# Side-chain swaps in a nanobody against a bacterial recombinase

The target is a recombinase from Pseudomonadota, or possibly one domain of it.

Target sequence: MGGVPPLGYDVDNRLLVINETEAAVVRRIFEEMLTIGSPTQIAAKLTAEGVTTKAWTTQEGQTRSGTRIDKKYLHKLLRNRIYLGELSHKGNWFSGAHSAIIDMAL

Starting nanobody (VHH) sequence: QVQLVESGGGLVQAGGSLRLSCAASGFTDDYDFAAWYRQAPGKEREWVAAIGIILGVTRYADSVKGRFTISRDNAKNTVYLQMNSLKPEDTAVYYCNVYDLDDSDDSNQYWGQGTQVTVSA

Computed backbone of the complex, before any changes:
Amino acid sequence: MGGVPPLGYDVDNRLLVINETEAAVVRRIFEEMLTIGSPTQIAAKLTAEGVTTKAWTTQEGQTRSGTRIDKKYLHKLLRNRIYLGELSHKGNWFSGAHSAIIDMAL
Amino acid sequence: QVQLVESGGGLVQAGGSLRLSCAASGFTDDYDFAAWYRQAPGKEREWVAAIGIILGVTRYADSVKGRFTISRDNAKNTVYLQMNSLKPEDTAVYYCNVYDLDDSDDSNQYWGQGTQVTVSA
């Protein structure tokens, strides 16, 4: 697993593990998209609450702060099947070893 | 031109079932989210159910949980609302709504004209 893990997950022993604080944010984003239906409103609420993308330390040891969760970020998150426990390879999705954050019936 | 056409409404006795359809056309790509809303006379439009197409996530208003099921036909741009155990308070015009995440406008731009559901005691 290269790169920064997606919001909701940390890496432990080369596996994605659920970060429960972040997973609550991910679940909230899906819930609000299904009920409110407005990524703009969701982004505004998250910004007002100081909720950001994942902060991370690079392999070179540099710390990257989280940034504002904007509409563009939400669009990618809402389409990402990693939250079903899947991994992408060459544009296709396959079962991963990690736990799902989102089940199909919230 | 994006078009949504609701169908399947009608008159039914309490305890009965109906299946509503929302046929979407005019999209170059698929939409990402679909929802059903309803509006009874003299009341505000209320959200009923929604589905995220890619992940298959569904959500229901508390008043319809366990009685209504939202689904989508894999081969079609058609979303369904299966309504079981219907009650007189389910009487309303039902509207479908779709959202394309690539659309820059967040206002749930695509709405149908509605289909009437009437549930008699």

The site spans two largely helical stretches of the target, Phe30 to Pro39 and Lys71 to Leu84, plus the loop residues Ile102 and Met104. It offers both hydrophobic and positively charged side chains.

Every structure and outcome here is computed; none is measured. Each variant is compared with the working design, the best found up to that point. Numbering runs sequentially along each chain and follows no antibody scheme.

## F33Y

Phe33, in the binder's CDR1, rests against the target's Met33, Leu34 and Leu78. With tyrosine there, the variant ranks lower and is set aside. Tyr33 keeps Met33 and Leu34 but loses Leu78, and the binder's Leu101 gives up its backbone hydrogen bond to target His75. In these surroundings, the added hydroxyl may disturb the fit.

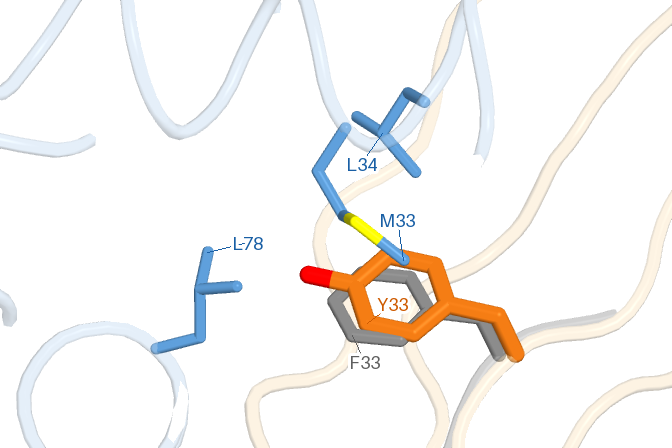
F33Y beside target Met33, Leu34 and Leu78, with the old side chain gray, the new one orange and target residues blue. These views use one predicted model apiece and draw its polar contacts as dashes; the text goes by what most predictions agree on, which may be fewer bonds.

## D32N

Binder Asp32, also in CDR1, forms a salt bridge with target Arg79. Swapping it for asparagine is predicted to make binding worse, so aspartate stays. Asn32 finds no lasting partner on the target. Since the two side chains are similar in size, the missing negative charge is the likely cause.

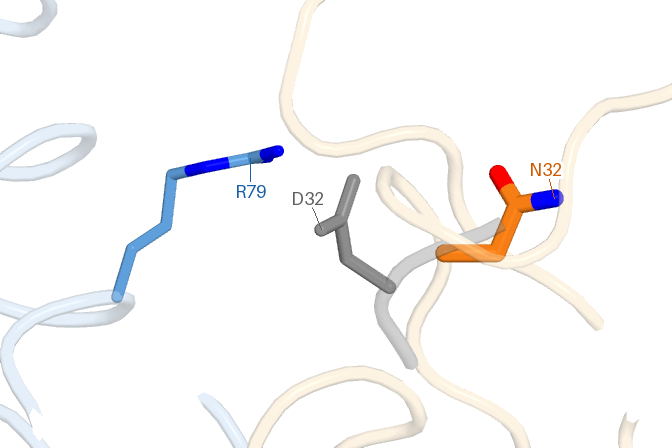
D32N with the target's Arg79.

## L101Q

The binder's CDR3 residue Leu101 lies against target His75, Leu78 and Arg79, and its backbone hydrogen-bonds to His75. The glutamine variant ranks far lower and is dropped. Its position on the target is too uncertain to read contacts from. A polar amide plausibly makes a poor substitute for leucine against Leu78 and the hydrocarbon stem of Arg79.

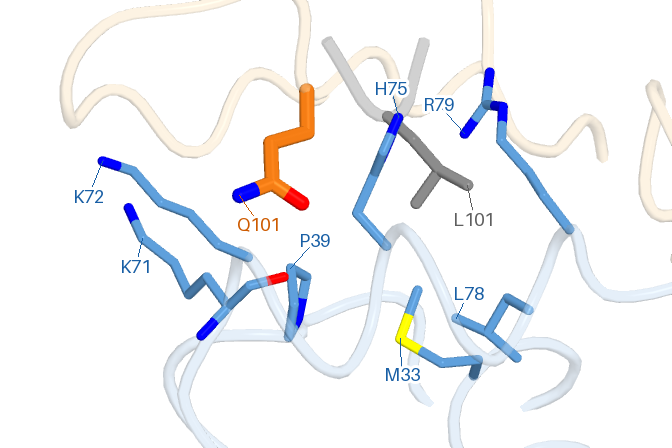
L101Q among target residues including His75, Leu78 and Arg79.

## R59K

Arg59, in the binder's CDR2, touches target Leu34 and forms a salt bridge with Glu31. Lysine here is expected to give a stronger binder, and R59K enters the working design. Lys59 lies along target Leu34 and Thr35, while binder Val57 picks up target Met104. The salt bridge is absent in this model, so the gain may come from a slimmer side chain settling more easily against the helix.

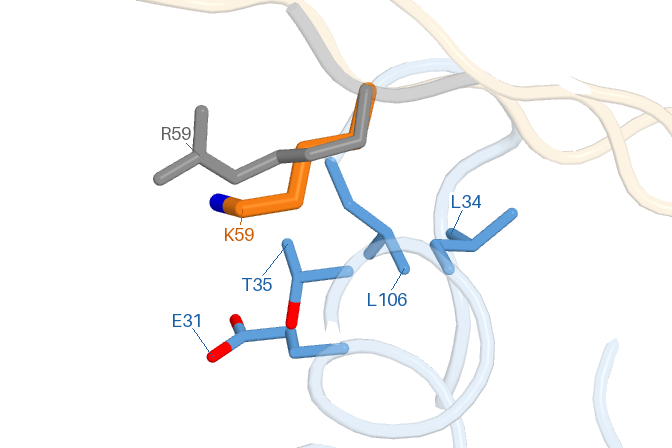
R59K with target Glu31, Leu34, Thr35 and Leu106.

## I54Y

Binder Ile54 in CDR2 leans on target Arg79 and Arg81, with a backbone hydrogen bond to the latter. A swap to tyrosine leaves the ranking about level and is not adopted. Tyr54 retains the Arg79 contact and the hydrogen bond, but no longer packs against Arg81. A backbone bond needs no particular side chain, which may help explain the tolerance.

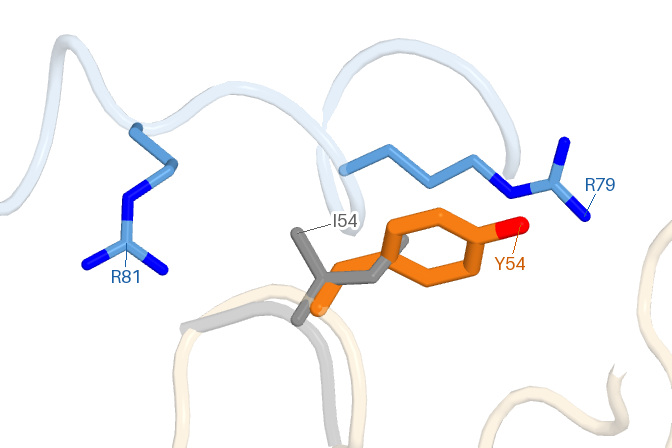
I54Y next to target Arg79 and Arg81.

## F33Y and G52I

This variant pairs tyrosine at binder position 33 with isoleucine at CDR2 position 52. Beforehand, Phe33 contacts target Met33, Leu34 and Leu78, while Gly52 only grazes Leu34. The pair is predicted to bind better, and both swaps carry forward.

Ile52 reaches target Phe30, Leu34 and Leu78. Tyr33 touches Met33, Leu34 and Gly37 and hydrogen-bonds to the Leu34 backbone. Because F33Y alone ranked lower, isoleucine filling a hydrophobic gap is an attractive explanation. However, G52I is not tested alone and Lys59 is now present, so the gain belongs to the pair.

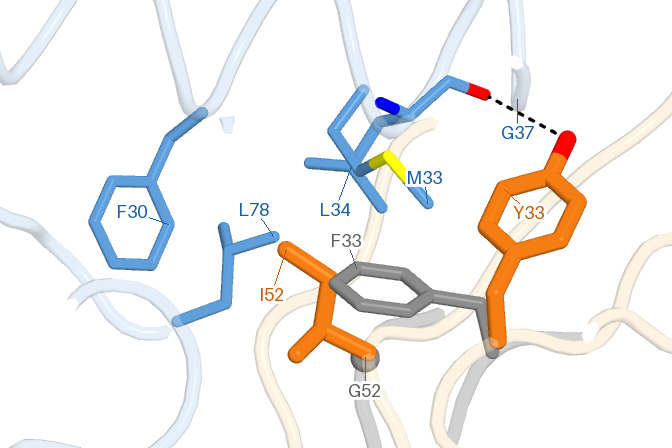
F33Y and G52I with target Phe30, Met33, Leu34, Gly37 and Leu78.

## L55W and Y99V

The binder's CDR2 Leu55, which sits among target Phe30, Leu78 to Arg81 and Leu84, becomes tryptophan. Its CDR3 Tyr99, which touches target Pro39, becomes valine. The result is expected to be a much weaker binder and is discarded.

Trp55 extends to target Tyr83 and Ile102 and hydrogen-bonds to the Leu78 backbone, but binder Ile52 and Val57 lose hydrophobic contacts. Val99 hardly reaches the target. The bulky indole may crowd its neighbors, though the two swaps cannot be separated here.

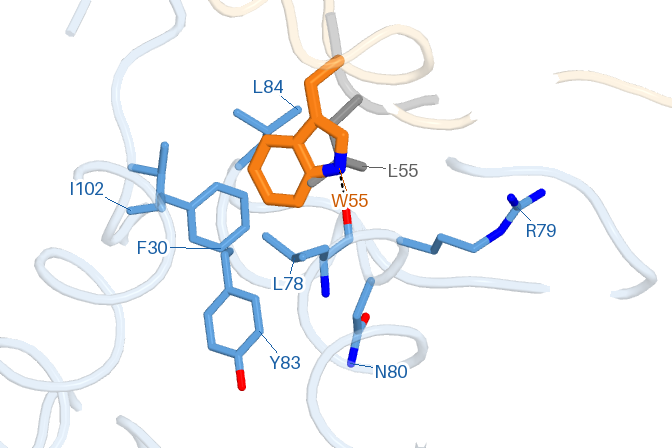
L55W amid target residues including Phe30, Leu78, Tyr83, Leu84 and Ile102.

## S104Y

Ser104 in the binder's CDR3 makes a backbone hydrogen bond to target Lys71. With tyrosine, predicted binding is essentially unchanged, and serine remains. Tyr104 lies against target Lys72 instead, so one peripheral contact seems simply to replace another.

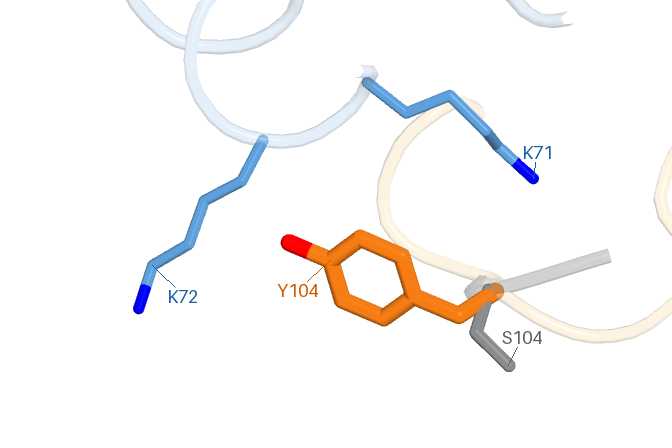
S104Y near target Lys71 and Lys72.

## I54Y with Tyr33 and Ile52 present

In the current working design, binder Ile54 touches only target Arg79. The tyrosine variant again ranks about the same and is not kept. Tyr54 also touches only Arg79, suggesting that the larger ring finds nothing more to use.

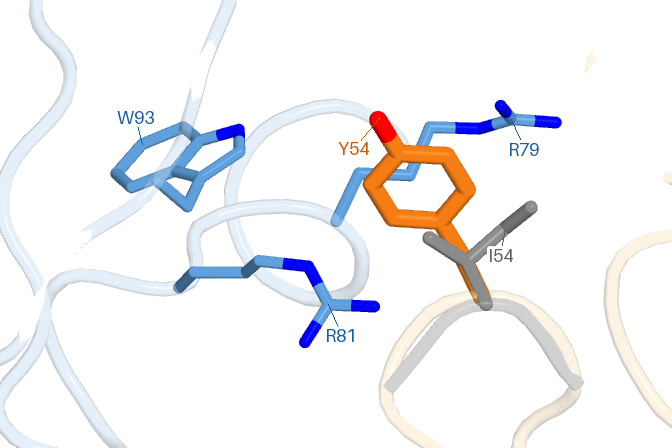
I54Y with target Arg79, Arg81 and Trp93.

## A50V

Ala50, in the binder's CDR2, sits against target Leu34. Valine in its place is predicted to bind far worse, so alanine is retained. No reliable binding arrangement emerges. There is probably too little room beside Leu34 for a branched side chain, even a hydrophobic one.

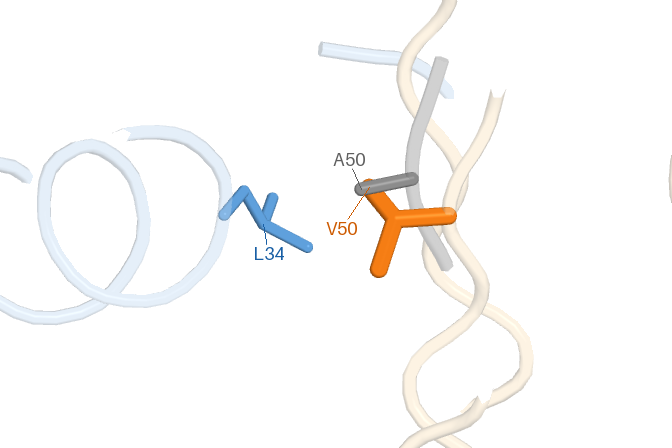
A50V facing target Leu34.

## V57M and Y99S

Binder Val57 in CDR2 contacts target Phe30, Ile102 and Leu106, and binder Tyr99 contacts Pro39. Changing them to methionine and serine yields a variant that ranks lower, and neither is kept.

Met57 adds target Leu34 to valine's partners, but Ser99 merely brushes Gly37. The binder's framework Trp47 also loses its packing against Leu34, and Leu55 comes away from target Leu78 and Asn80. These losses may outweigh the gains, but either swap could be responsible.

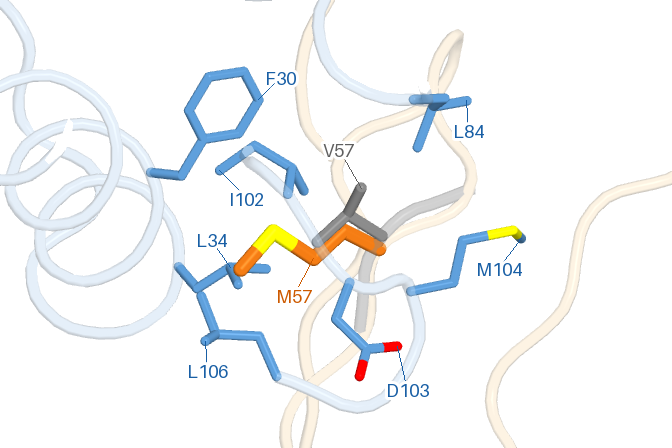
V57M with target residues including Phe30, Leu34, Ile102 and Leu106.

## V57I and K59Y

Binder Val57, against target Phe30, Ile102 and Leu106, becomes isoleucine, and Lys59 becomes tyrosine. As modelled in this working design, Lys59 touches target Leu34, Thr35 and Leu106, forms a salt bridge with Glu31 and hydrogen-bonds to the Leu106 backbone. The variant ranks much lower and is left behind.

Ile57 gains target Leu84 and Met104. Tyr59 preserves the packing but loses both polar links. That loss could matter, although R59K ranked higher without them, and the contacts do not settle which swap is costly.

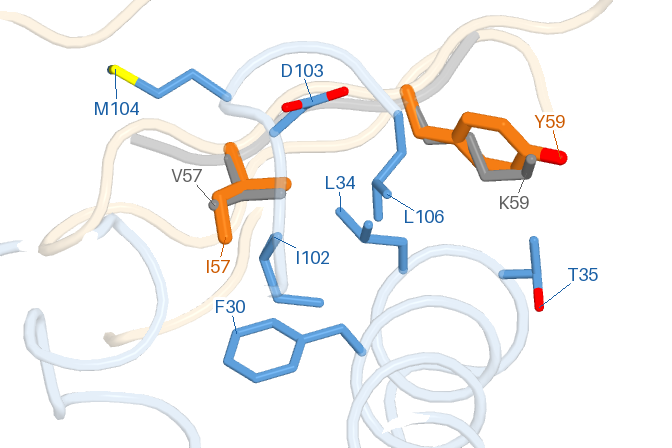
V57I and K59Y with target residues including Phe30, Leu34, Thr35, Met104 and Leu106.

## L55D

Binder Leu55, nestled among target Phe30, Leu78 to Arg81 and Leu84, is swapped for aspartate. This is expected to be a far weaker binder, and the working design stands. Asp55 makes only a backbone hydrogen bond to target Arg81, with no salt bridge to either nearby arginine. The spot appears to be a hydrophobic pocket, where a carboxylate would give up water for little return.

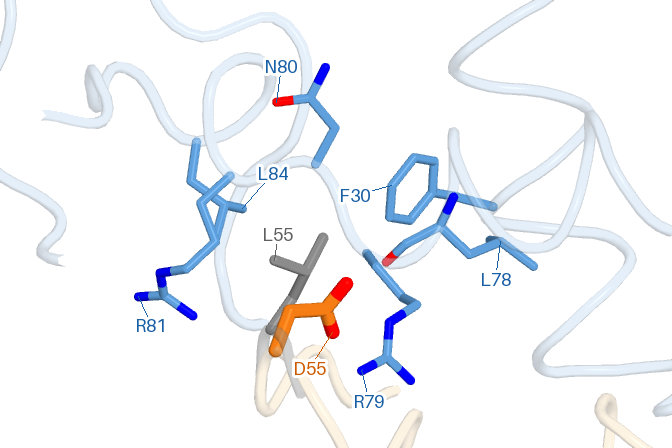
L55D with target Phe30, Leu78, Arg79, Asn80, Arg81 and Leu84.

## A50E

Binder Ala50, the small contact with target Leu34, now becomes glutamate. Predicted binding is much worse, and the swap is dropped. As with valine, the model cannot place the nanobody with confidence. Both results fit a tight space, and glutamate would also put a charge against a leucine.

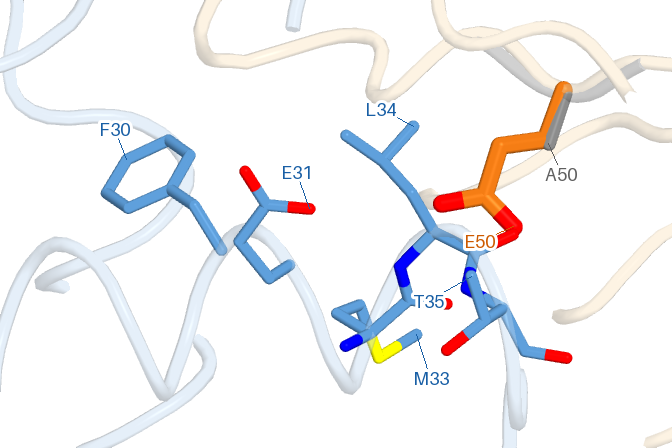
A50E, overlaid on the working design's pose, with target Phe30, Glu31, Met33, Leu34 and Thr35.

## Y33G and Y99V

Binder Tyr33 touches target Met33, Leu34 and Gly37 and hydrogen-bonds to the Leu34 backbone, while binder Tyr99 touches Pro39. Replacing them with glycine and valine makes little difference to the ranking, and both tyrosines stay.

Gly33 has no persistent contact, while Val99 meets target Gly37 and Pro39. Binder Leu101 gains target Leu74, and binder Asn108 hydrogen-bonds to Lys71, so CDR3 may be compensating. Neither ring appears indispensable. This also casts more suspicion on tryptophan in the earlier L55W and Y99V pair, without proving it responsible.

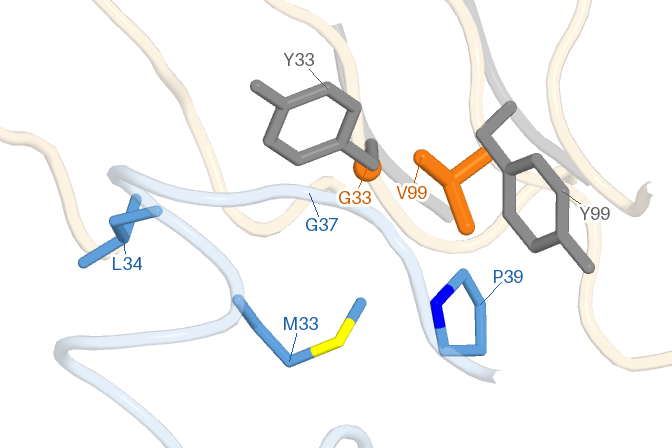
Y33G and Y99V with target Met33, Leu34, Gly37 and Pro39.

## L55F

Phenylalanine replaces binder Leu55, whose partners are target Phe30, Leu78 to Arg81 and Leu84. The variant is predicted to bind better and becomes the working design. Phe55 keeps Phe30, Leu78, Arg79 and Leu84, and trades Asn80 and Arg81 for Tyr83 and Ile102. Its ring probably fills the hydrophobic pocket more fully than leucine, without the bulk of tryptophan.

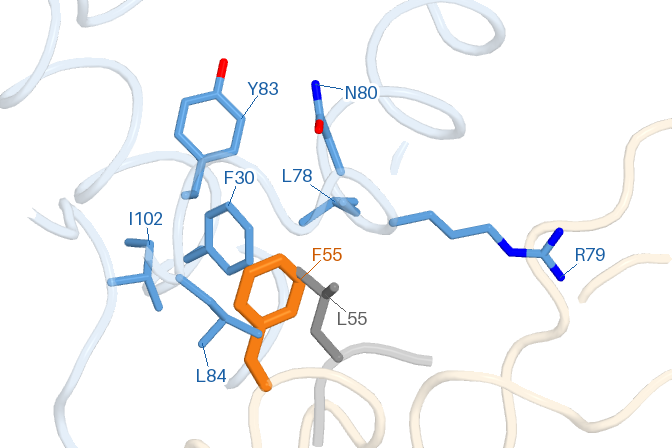
L55F with target residues including Phe30, Leu78, Tyr83, Leu84 and Ile102.

## The final design and what the target wants

The best design overall carries F33Y, G52I, L55F and R59K. It ranks far higher than the start, and its interface is predicted with confidence.

Final sequence: QVQLVESGGGLVQAGGSLRLSCAASGFTDDYDYAAWYRQAPGKEREWVAAIIIIFGVTKYADSVKGRFTISRDNAKNTVYLQMNSLKPEDTAVYYCNVYDLDDSDDSNQYWGQGTQVTVSA

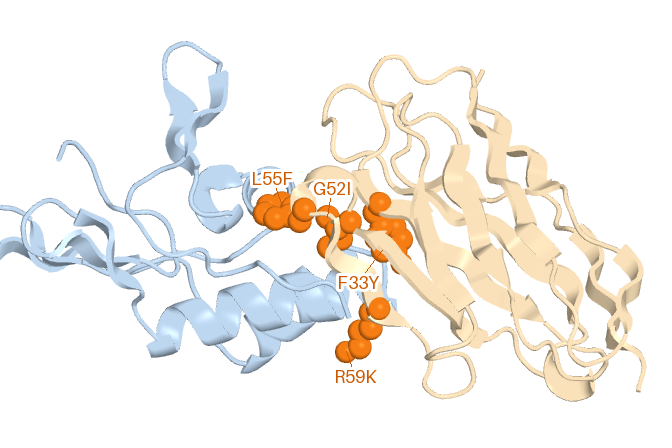
The whole final complex, with the target pale blue, the binder pale orange and side chains that differ from the start as orange spheres.

The predictions favor hydrophobic CDR2 side chains sized to the target's surface. Phenylalanine at binder position 55 suits the pocket formed by target Phe30, Leu78, Tyr83, Leu84 and Ile102. Isoleucine at 52, adopted together with Tyr33, covers target Phe30, Met33 and Leu34. That Leu34 is a hub, also met by binder Trp47, Ala50, Val57 and Lys59. Position 50 does best as a small alanine, and lysine outranks arginine at 59.

Around target Arg79, the models prefer a negative charge at binder position 32 and leucine at 101, which also touches target His75 and Leu78. Binder positions 54 and 104 accept tyrosine with no evident gain.

The predictions argue against enlarging Ala50, neutralizing Asp32, making Leu101 polar or placing aspartate at 55, with tryptophan there also suspect. Extra contacts alone do not ensure a higher rank: this target appears to want snug hydrophobic packing, with charge paired at its rim.